Researcher: How does a binder grip a surface where small nonpolar patches lie among charged side chains? That is the problem at this site on a VOC family protein from Bacillaceae.

The target sequence is: MAESLLGNRNINQLAFVVKDIEAANLAFTRLLGIKKAEPFLTGDSSVSKVTFRGVPTESQSKLAFLNTPTVQFELIEPDKNPGTMREFLDEVGEGIHHIAFDVDSIQKRLPIMEKNGYPALQTGEFTSSDGRYVYVDTLDDHKTLVELLEKVRSQE

The starting 90-residue minibinder is: SSFSEITEEERKDLLKAVKRRRKSLKGQRKEAKKYYDAKAEKVREEGGEDAAEKVAEIKRDAKRQKERVNEDLEVLDEFEEEVKEAPLIN

Here is the predicted structure of the unmutated complex.
């Protein structure tokens, strides 16, 4: 029996790249019937350590998180620096950029994903969550990218 | 982590993927060095009373990113051993 490429079926997040996060925030919160979220700017490169196609970038984005009982919506307005969000917005337009899943180890998952044709596109770190992420280019086959999230163990 | 049984061909393909991943991580380390070297040079060219202190901070950031990649290479080495030790079928 073939193993899962992801090793996890629990979707954490659905994320949208948009041109105007204030407009998107209003539209989505009205749709969902929830309070508008306060957007915030991601950390600069010294904190986030973003690489795009293996090269560091100064990319930053405005983010808003909209929680539902089952999945988090993320709204993303990228700056003009090189990065997957800017590339998607310029080449595809506004829309669903990625779906996110927790994994036990990004570096053990990436060889598996890559040999199946899904290369790492962008990496970064979350200082506030003590975590790391990678966006994997699954666009052609899955019509969106996949984000792998690795959290630091904190039970001690 | 442990593997279910894999074929000899699957093991061969996974080990190839590990080699490519390792090369990618080493390339990332090289590109990071170029990026931080250029960033430091720009600060030196701009000058100012704080230039030396800013360059020192850039060098600390470069060191932290290099260490992160080295940690990733260590995890990849661990995965390589798991692949080599996976039970074989047919």
């Amino acid at each position: 029996m073939a193993e899962s490429l992801l090793g996890n079926r629990n979707i954490n997040q659905l994320a949208f790249v948009v041109k105007d996060i204030e407009a998107a925030n209003l539209a989505f919160t009205r749709l969902l019937g929830i309070k508008k979220a306060e957007p915030f700017l991601t950390g600069d490169s010294s904190v986030s350590k973003v690489t795009f196609r293996g090269v560091p970038t100064e990319s930053q984005s405005k983010l808003a998180f909209l929680n539902t009982p089952t999945v988090q919506f993320e709204l993303i307005e990228p700056d003009k620096n090189p990065g997957t969000m800017r590339e998607f917005l310029d080449e595809v337009g506004e829309g669903i950029h990625h779906i996110a899943f927790d994994v036990d180890s990004i570096q053990k998952r990436l060889p598996i994903m890559e040999k199946n044709g899904y290369p790492a596109l962008q990496t970064g770190e979350f200082t506030s969550s003590d975590g790391r992420y990678v966006y994997v280019d699954t666009l052609d086959d899955h019509k969106t990218l996949v984000e792998l999230l690795e959290k630091v163990r904190s039970q001690e | 982590s442990s593997f279910s049984e894999i074929t000899e061909e699957e093991r061969k393909d996974l080990l190839k993927a590990v080699k490519r991943r390792r090369k990618s991580l080493k390339g990332q380390r090289k590109e990071a060095k170029k990026y931080y070297d250029a960033k430091a040079e720009k600060v030196r060219e701009e000058g100012g009373e704080d230039a030396a202190e800013k360059v020192a901070e850039i060098k600390r950031d470069a060191k932290r990113q290099k260490e992160r990649v080295n940690e990733d290479l260590e995890v990849l080495d661990e995965f390589e051993e798991e692949v080599k030790e996976a039970p074989l079928i047919n």

Modeller: It must cover those patches while accommodating the charges, here using two helices. All structures and outcomes that follow are computed predictions, with no measured affinities behind them. Each trial makes replacements in the baseline, the best binder so far, and is compared with it.

Researcher: What does A17S/R20Q/E31V do in helix 1? A17 rests on the target's P111 and K115, R20 grazes K115, and E31 lies against target V55.

Modeller: It ranks far worse. No reliable binding arrangement emerges. A polar serine may suit the proline surface poorly, but the three replacements cannot be separated.

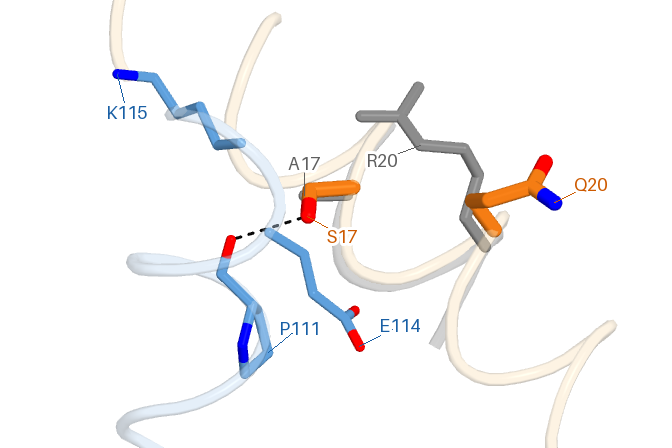
Binder replacements A17S and R20Q near target P111, E114 and K115, with old side chains gray, new ones orange and target residues blue. Each close-up shows one of several predicted models, with close polar atoms joined by dashes; some don't hold up in repeat predictions, and the text doesn't count them.

Researcher: And E31T/E78L/F79W? E31 touches target V55. In helix 2, E78 forms a salt bridge with target K108, and F79 covers K108, P111 and I112.

Modeller: This is predicted to be very damaging. The binder sits differently, with T31 against target R53 and neither L78 nor W79 keeping steady contact. Removing a charge pair while enlarging a fitted ring may dislodge helix 2.

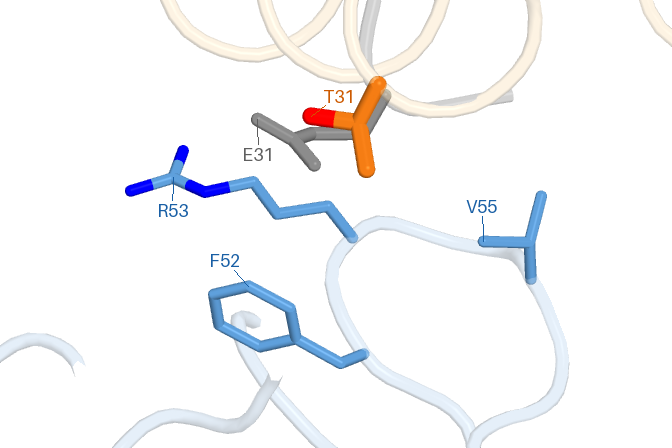
E31T with target F52, R53 and V55, the old binder overlaid on the new pose.

Researcher: What about V18F/D61T/E82D? V18 in helix 1 contacts target P111. In helix 2, D61 brushes target S46 and E82 pairs with target K108.

Modeller: The variant is far inferior by the score. It cannot be placed with confidence, so crowding at P111 and a weakened salt bridge are only possibilities.

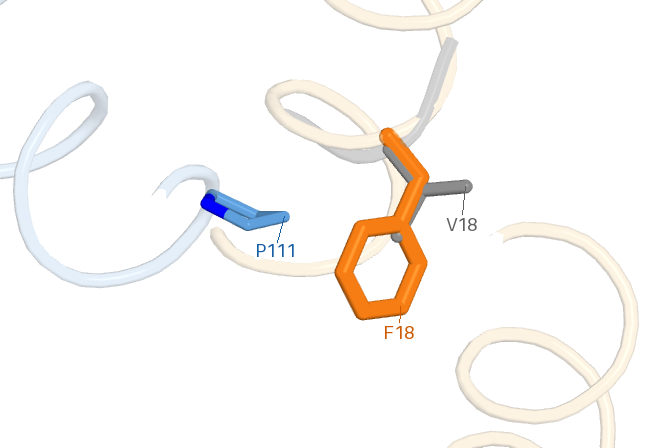
V18F beside target P111, with the variant overlaid on the earlier pose.

Researcher: Suppose only that salt bridge to target K108 is changed, through E82S?

Modeller: That ranks far worse too, and no dependable pose remains. Serine is short and uncharged, which suggests that the long acidic side chain helps anchor helix 2.

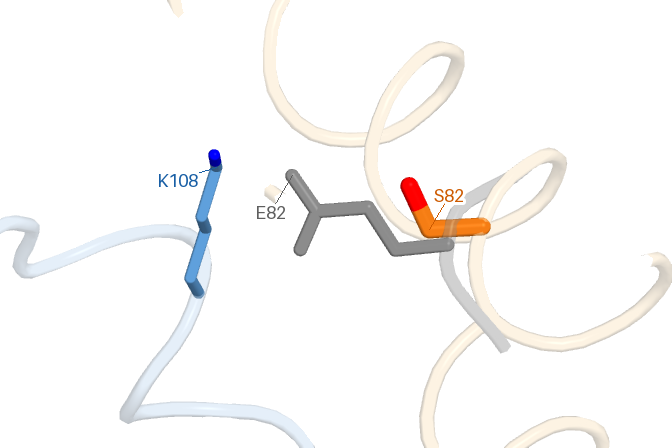
E82S beside target K108, with the variant overlaid on the earlier pose.

Researcher: Still from the starting design, how does R21W/Y35F/R64Q fare? In helix 1, R21 lies on target L110 and P111 and pairs with E114, while Y35 contacts target P56 and hydrogen-bonds to E58. R64 in helix 2 sits near target K49, another positive charge.

Modeller: It ranks better and becomes the baseline. W21 covers target L110 and A120 and hydrogen-bonds to Q107, while binder R20 takes over the E114 salt bridge. F35 lies against target S45, P56 and E58, and Q64 just reaches K49. Binder D13 and L14 also gain contact with target K115 and P111, respectively. Aromatic burial and relief of charge repulsion are both plausible, though neither is isolated.

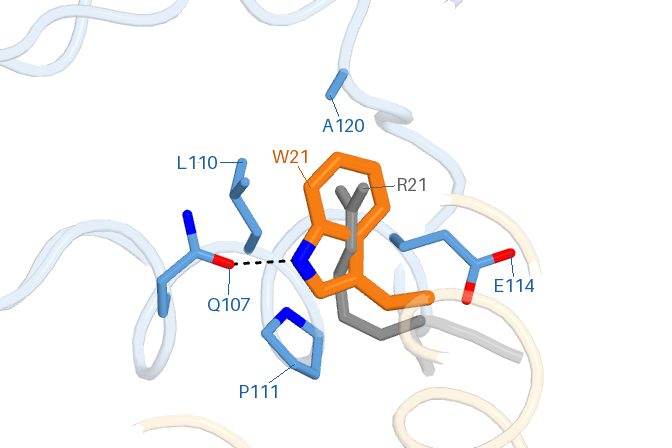
R21W among target Q107, L110, P111, E114 and A120.

Researcher: Binder D61 now rests against target S46. What happens with D61G?

Modeller: The replacement is predicted to be helpful, and it is carried forward. G61 only skims target S46 and K49, but binder Y36 now meets S46 and hydrogen-bonds to the target's S45 backbone. Binder F35 adds target T57, while binder E31 leaves V55. Removing the side chain may let its neighbors settle closer.

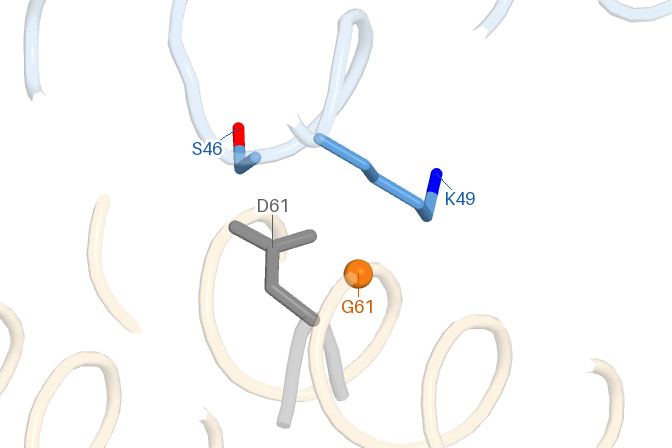
D61G near target S46 and K49.

Researcher: Q28 in helix 1 touches target G54 in this baseline. What about Q28F?

Modeller: It ranks worse. The ring lies against target T51 and P56 instead, and those contacts do not explain the decline.

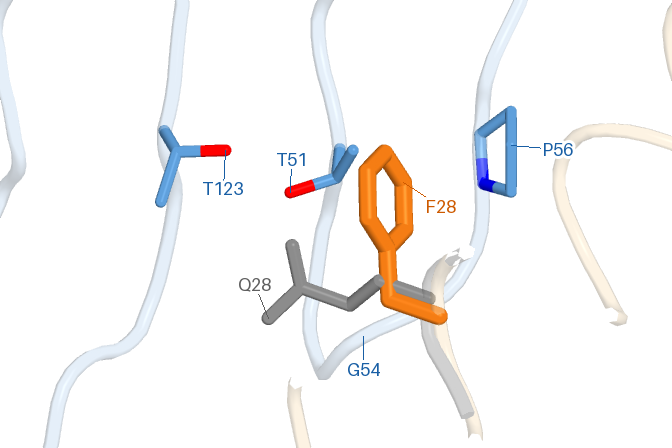
Q28F with target T51, G54, P56 and T123.

Researcher: Consider S4Y/W21V/V75W. Loop residue S4 has no steady partner, W21 engages target Q107, L110 and A120, and V75 in helix 2 meets target Q107 and K108.

Modeller: Together they are predicted to be harmful. Y4 reaches target E3, V21 contacts target L110, P111 and E114 without the Q107 hydrogen bond, and W75 keeps only Q107. Helix 1 gains some contacts and loses others, and binder E82 loses its bridge to K108. The missing polar interactions may outweigh the gains, but no single replacement can be blamed.

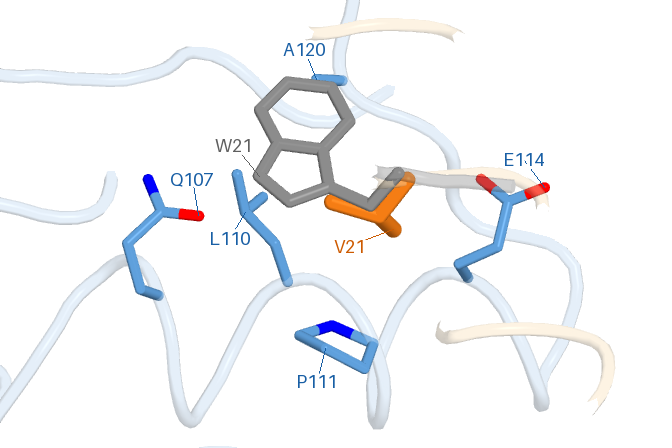
W21V among target Q107, L110, P111, E114 and A120.

Researcher: What does V18A do, given that the valine sits on target P111?

Modeller: It is predicted to be tolerated, ranking about level, so the baseline stays. A18 hardly reaches P111, and binder L14 loses touch with it too. Apparently those particular contacts contribute little.

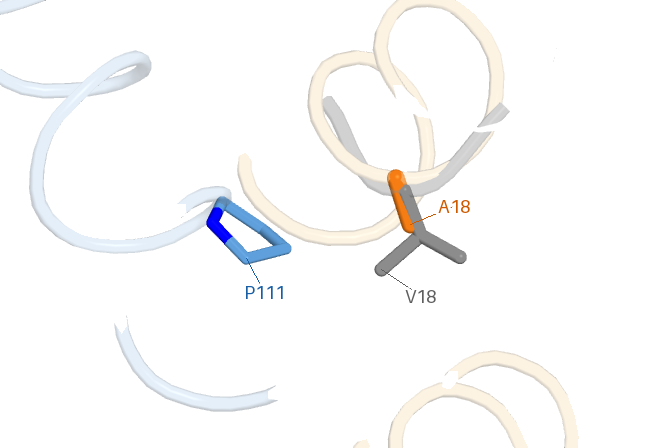
V18A beside target P111.

Researcher: And L14S/Y36K/L76A? In helix 1, L14 covers target P111, I112 and K115, and Y36 holds target S45 and S46. L76 in helix 2 grazes target Q107 and P111.

Modeller: This set ranks far worse, with no trustworthy placement. It may weaken both ends of the interface, and losing the leucines could also loosen the binder's own fold.

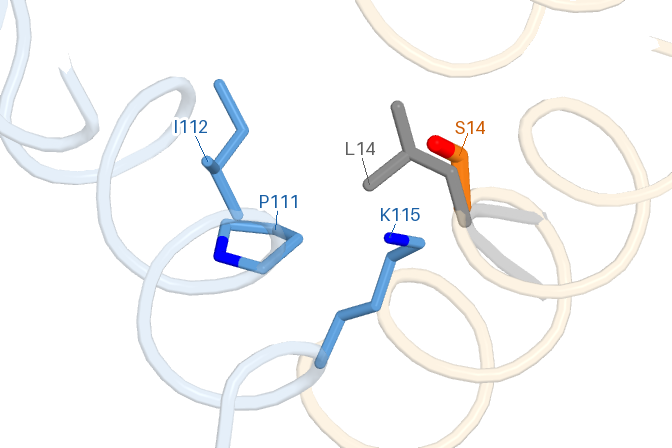
L14S near target P111, I112 and K115, with the variant overlaid on the earlier pose.

Researcher: How about A17I, where alanine fits against target P111 and K115?

Modeller: By the score, it is inferior. I17 adds target E114 and binder E10 reaches K115, but binder L14 and V18 come off P111, and W21 leaves target A120. The larger, branched side chain probably props the helix away.

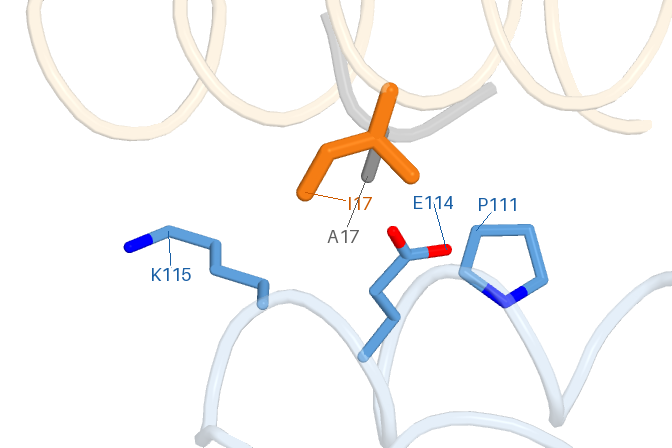
A17I with target P111, E114 and K115.

Researcher: What follows from F3W/L14Y/F79S? Loop residue F3 brushes target E3. L14 and F79 share target P111 and I112, with L14 also on K115 and F79 on K108.

Modeller: The combination is predicted to be damaging. W3 has no steady partner, Y14 and binder A17 lose K115, and S79 retains only K108. Taking the phenyl ring off the nonpolar patch is a likely contributor, although this trial does not isolate it.

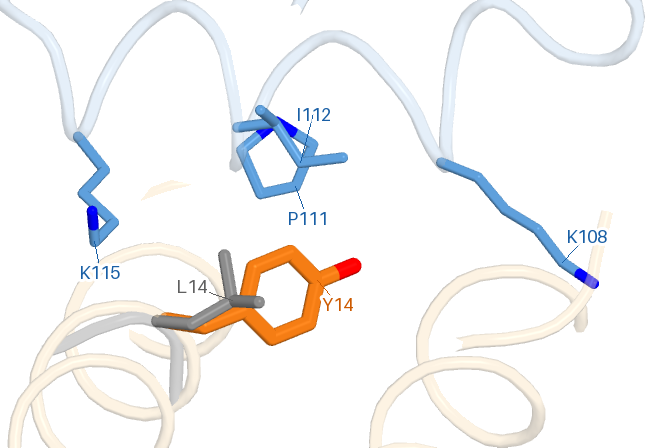
L14Y near target K108, P111, I112 and K115.

Researcher: E57 in helix 2 only skims target S46 and V47. What does E57V do?

Modeller: The ranking is about the same, and the baseline is kept. V57 just grazes S46, so the position seems peripheral.

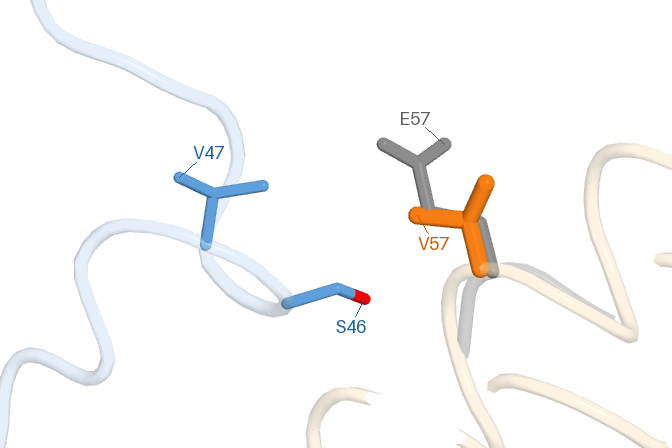
E57V near target S46 and V47.

Researcher: And D13E, where the helix 1 aspartate leans on target K115?

Modeller: It is predicted to be harmless, with no clear gain, and is not adopted. E13 keeps the same contact and charge, so either length appears to fit.

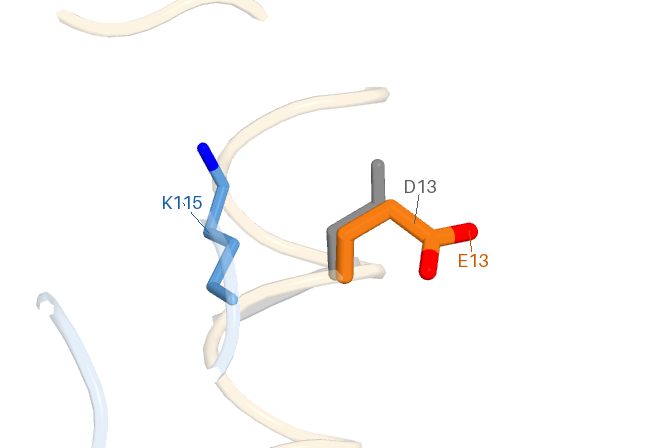
D13E beside target K115.

Researcher: What about F3T, at the loop position that brushes target E3?

Modeller: It ranks roughly level, leaving the baseline unchanged. T3 makes no lasting contact, and there is probably little here to lose.

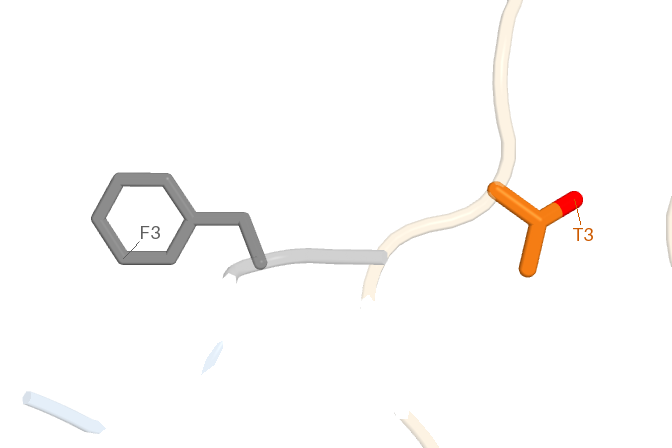
F3T with the old binder overlaid on the new pose and no target residue close enough to draw.

Researcher: How does Y36E fare? The tyrosine hydrogen-bonds to the target's S45 backbone and rests on S46.

Modeller: It is predicted to be harmful. E36 only grazes target K49, and the hydrogen bonds from binder Q64 to K49 and binder D72 to target Q107 disappear. Glutamate has neither the ring nor the donor hydroxyl, which probably costs it the hold on this patch.

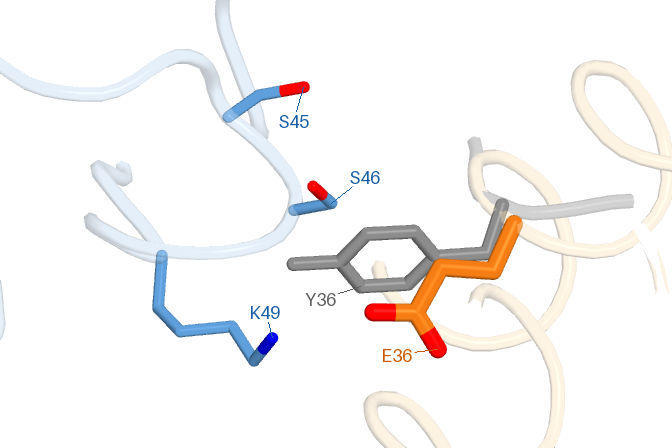
Y36E with target S45, S46 and K49.

Researcher: Which design is best overall?

Modeller: The one carrying R21W/Y35F/D61G/R64Q. It ranks far better than the start, and its interface is predicted with confidence.

Its sequence is: SSFSEITEEERKDLLKAVKRWRKSLKGQRKEAKKFYDAKAEKVREEGGEDAAEKVAEIKRGAKQQKERVNEDLEVLDEFEEEVKEAPLIN

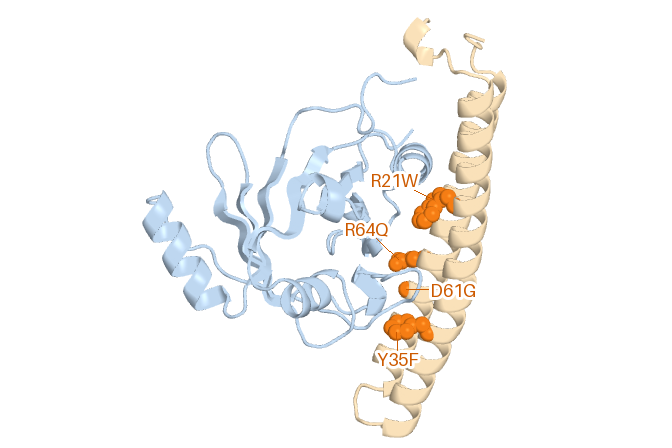
The final complex, with the target pale blue, the binder pale orange and side chains that differ from the start as orange spheres.

Researcher: What does this target want from a binder?

Modeller: The predictions favor nonpolar cover over target L110, P111, I112 and A120, supplied by binder L14, a small A17, W21 and F79, with V75 alongside. At the other end they favor binder F35 against target P56 to E58, Y36 donating a hydrogen bond to the S45 backbone, glycine at 61 and a neutral Q64 near target K49. Of these, only positions 17, 36 and 61 are tested singly.

Complementary charges surround that packing: binder E82 with target K108, R20 with E114, K39 with D44 and E58, R68 with E125, and D72 with R132. Binder positions 3, 13, 18 and 57 tolerate the single replacements tried. The predictions argue against bulk at 17, phenylalanine at 28, trading Y36 for a charged residue, and removing the acid at 82.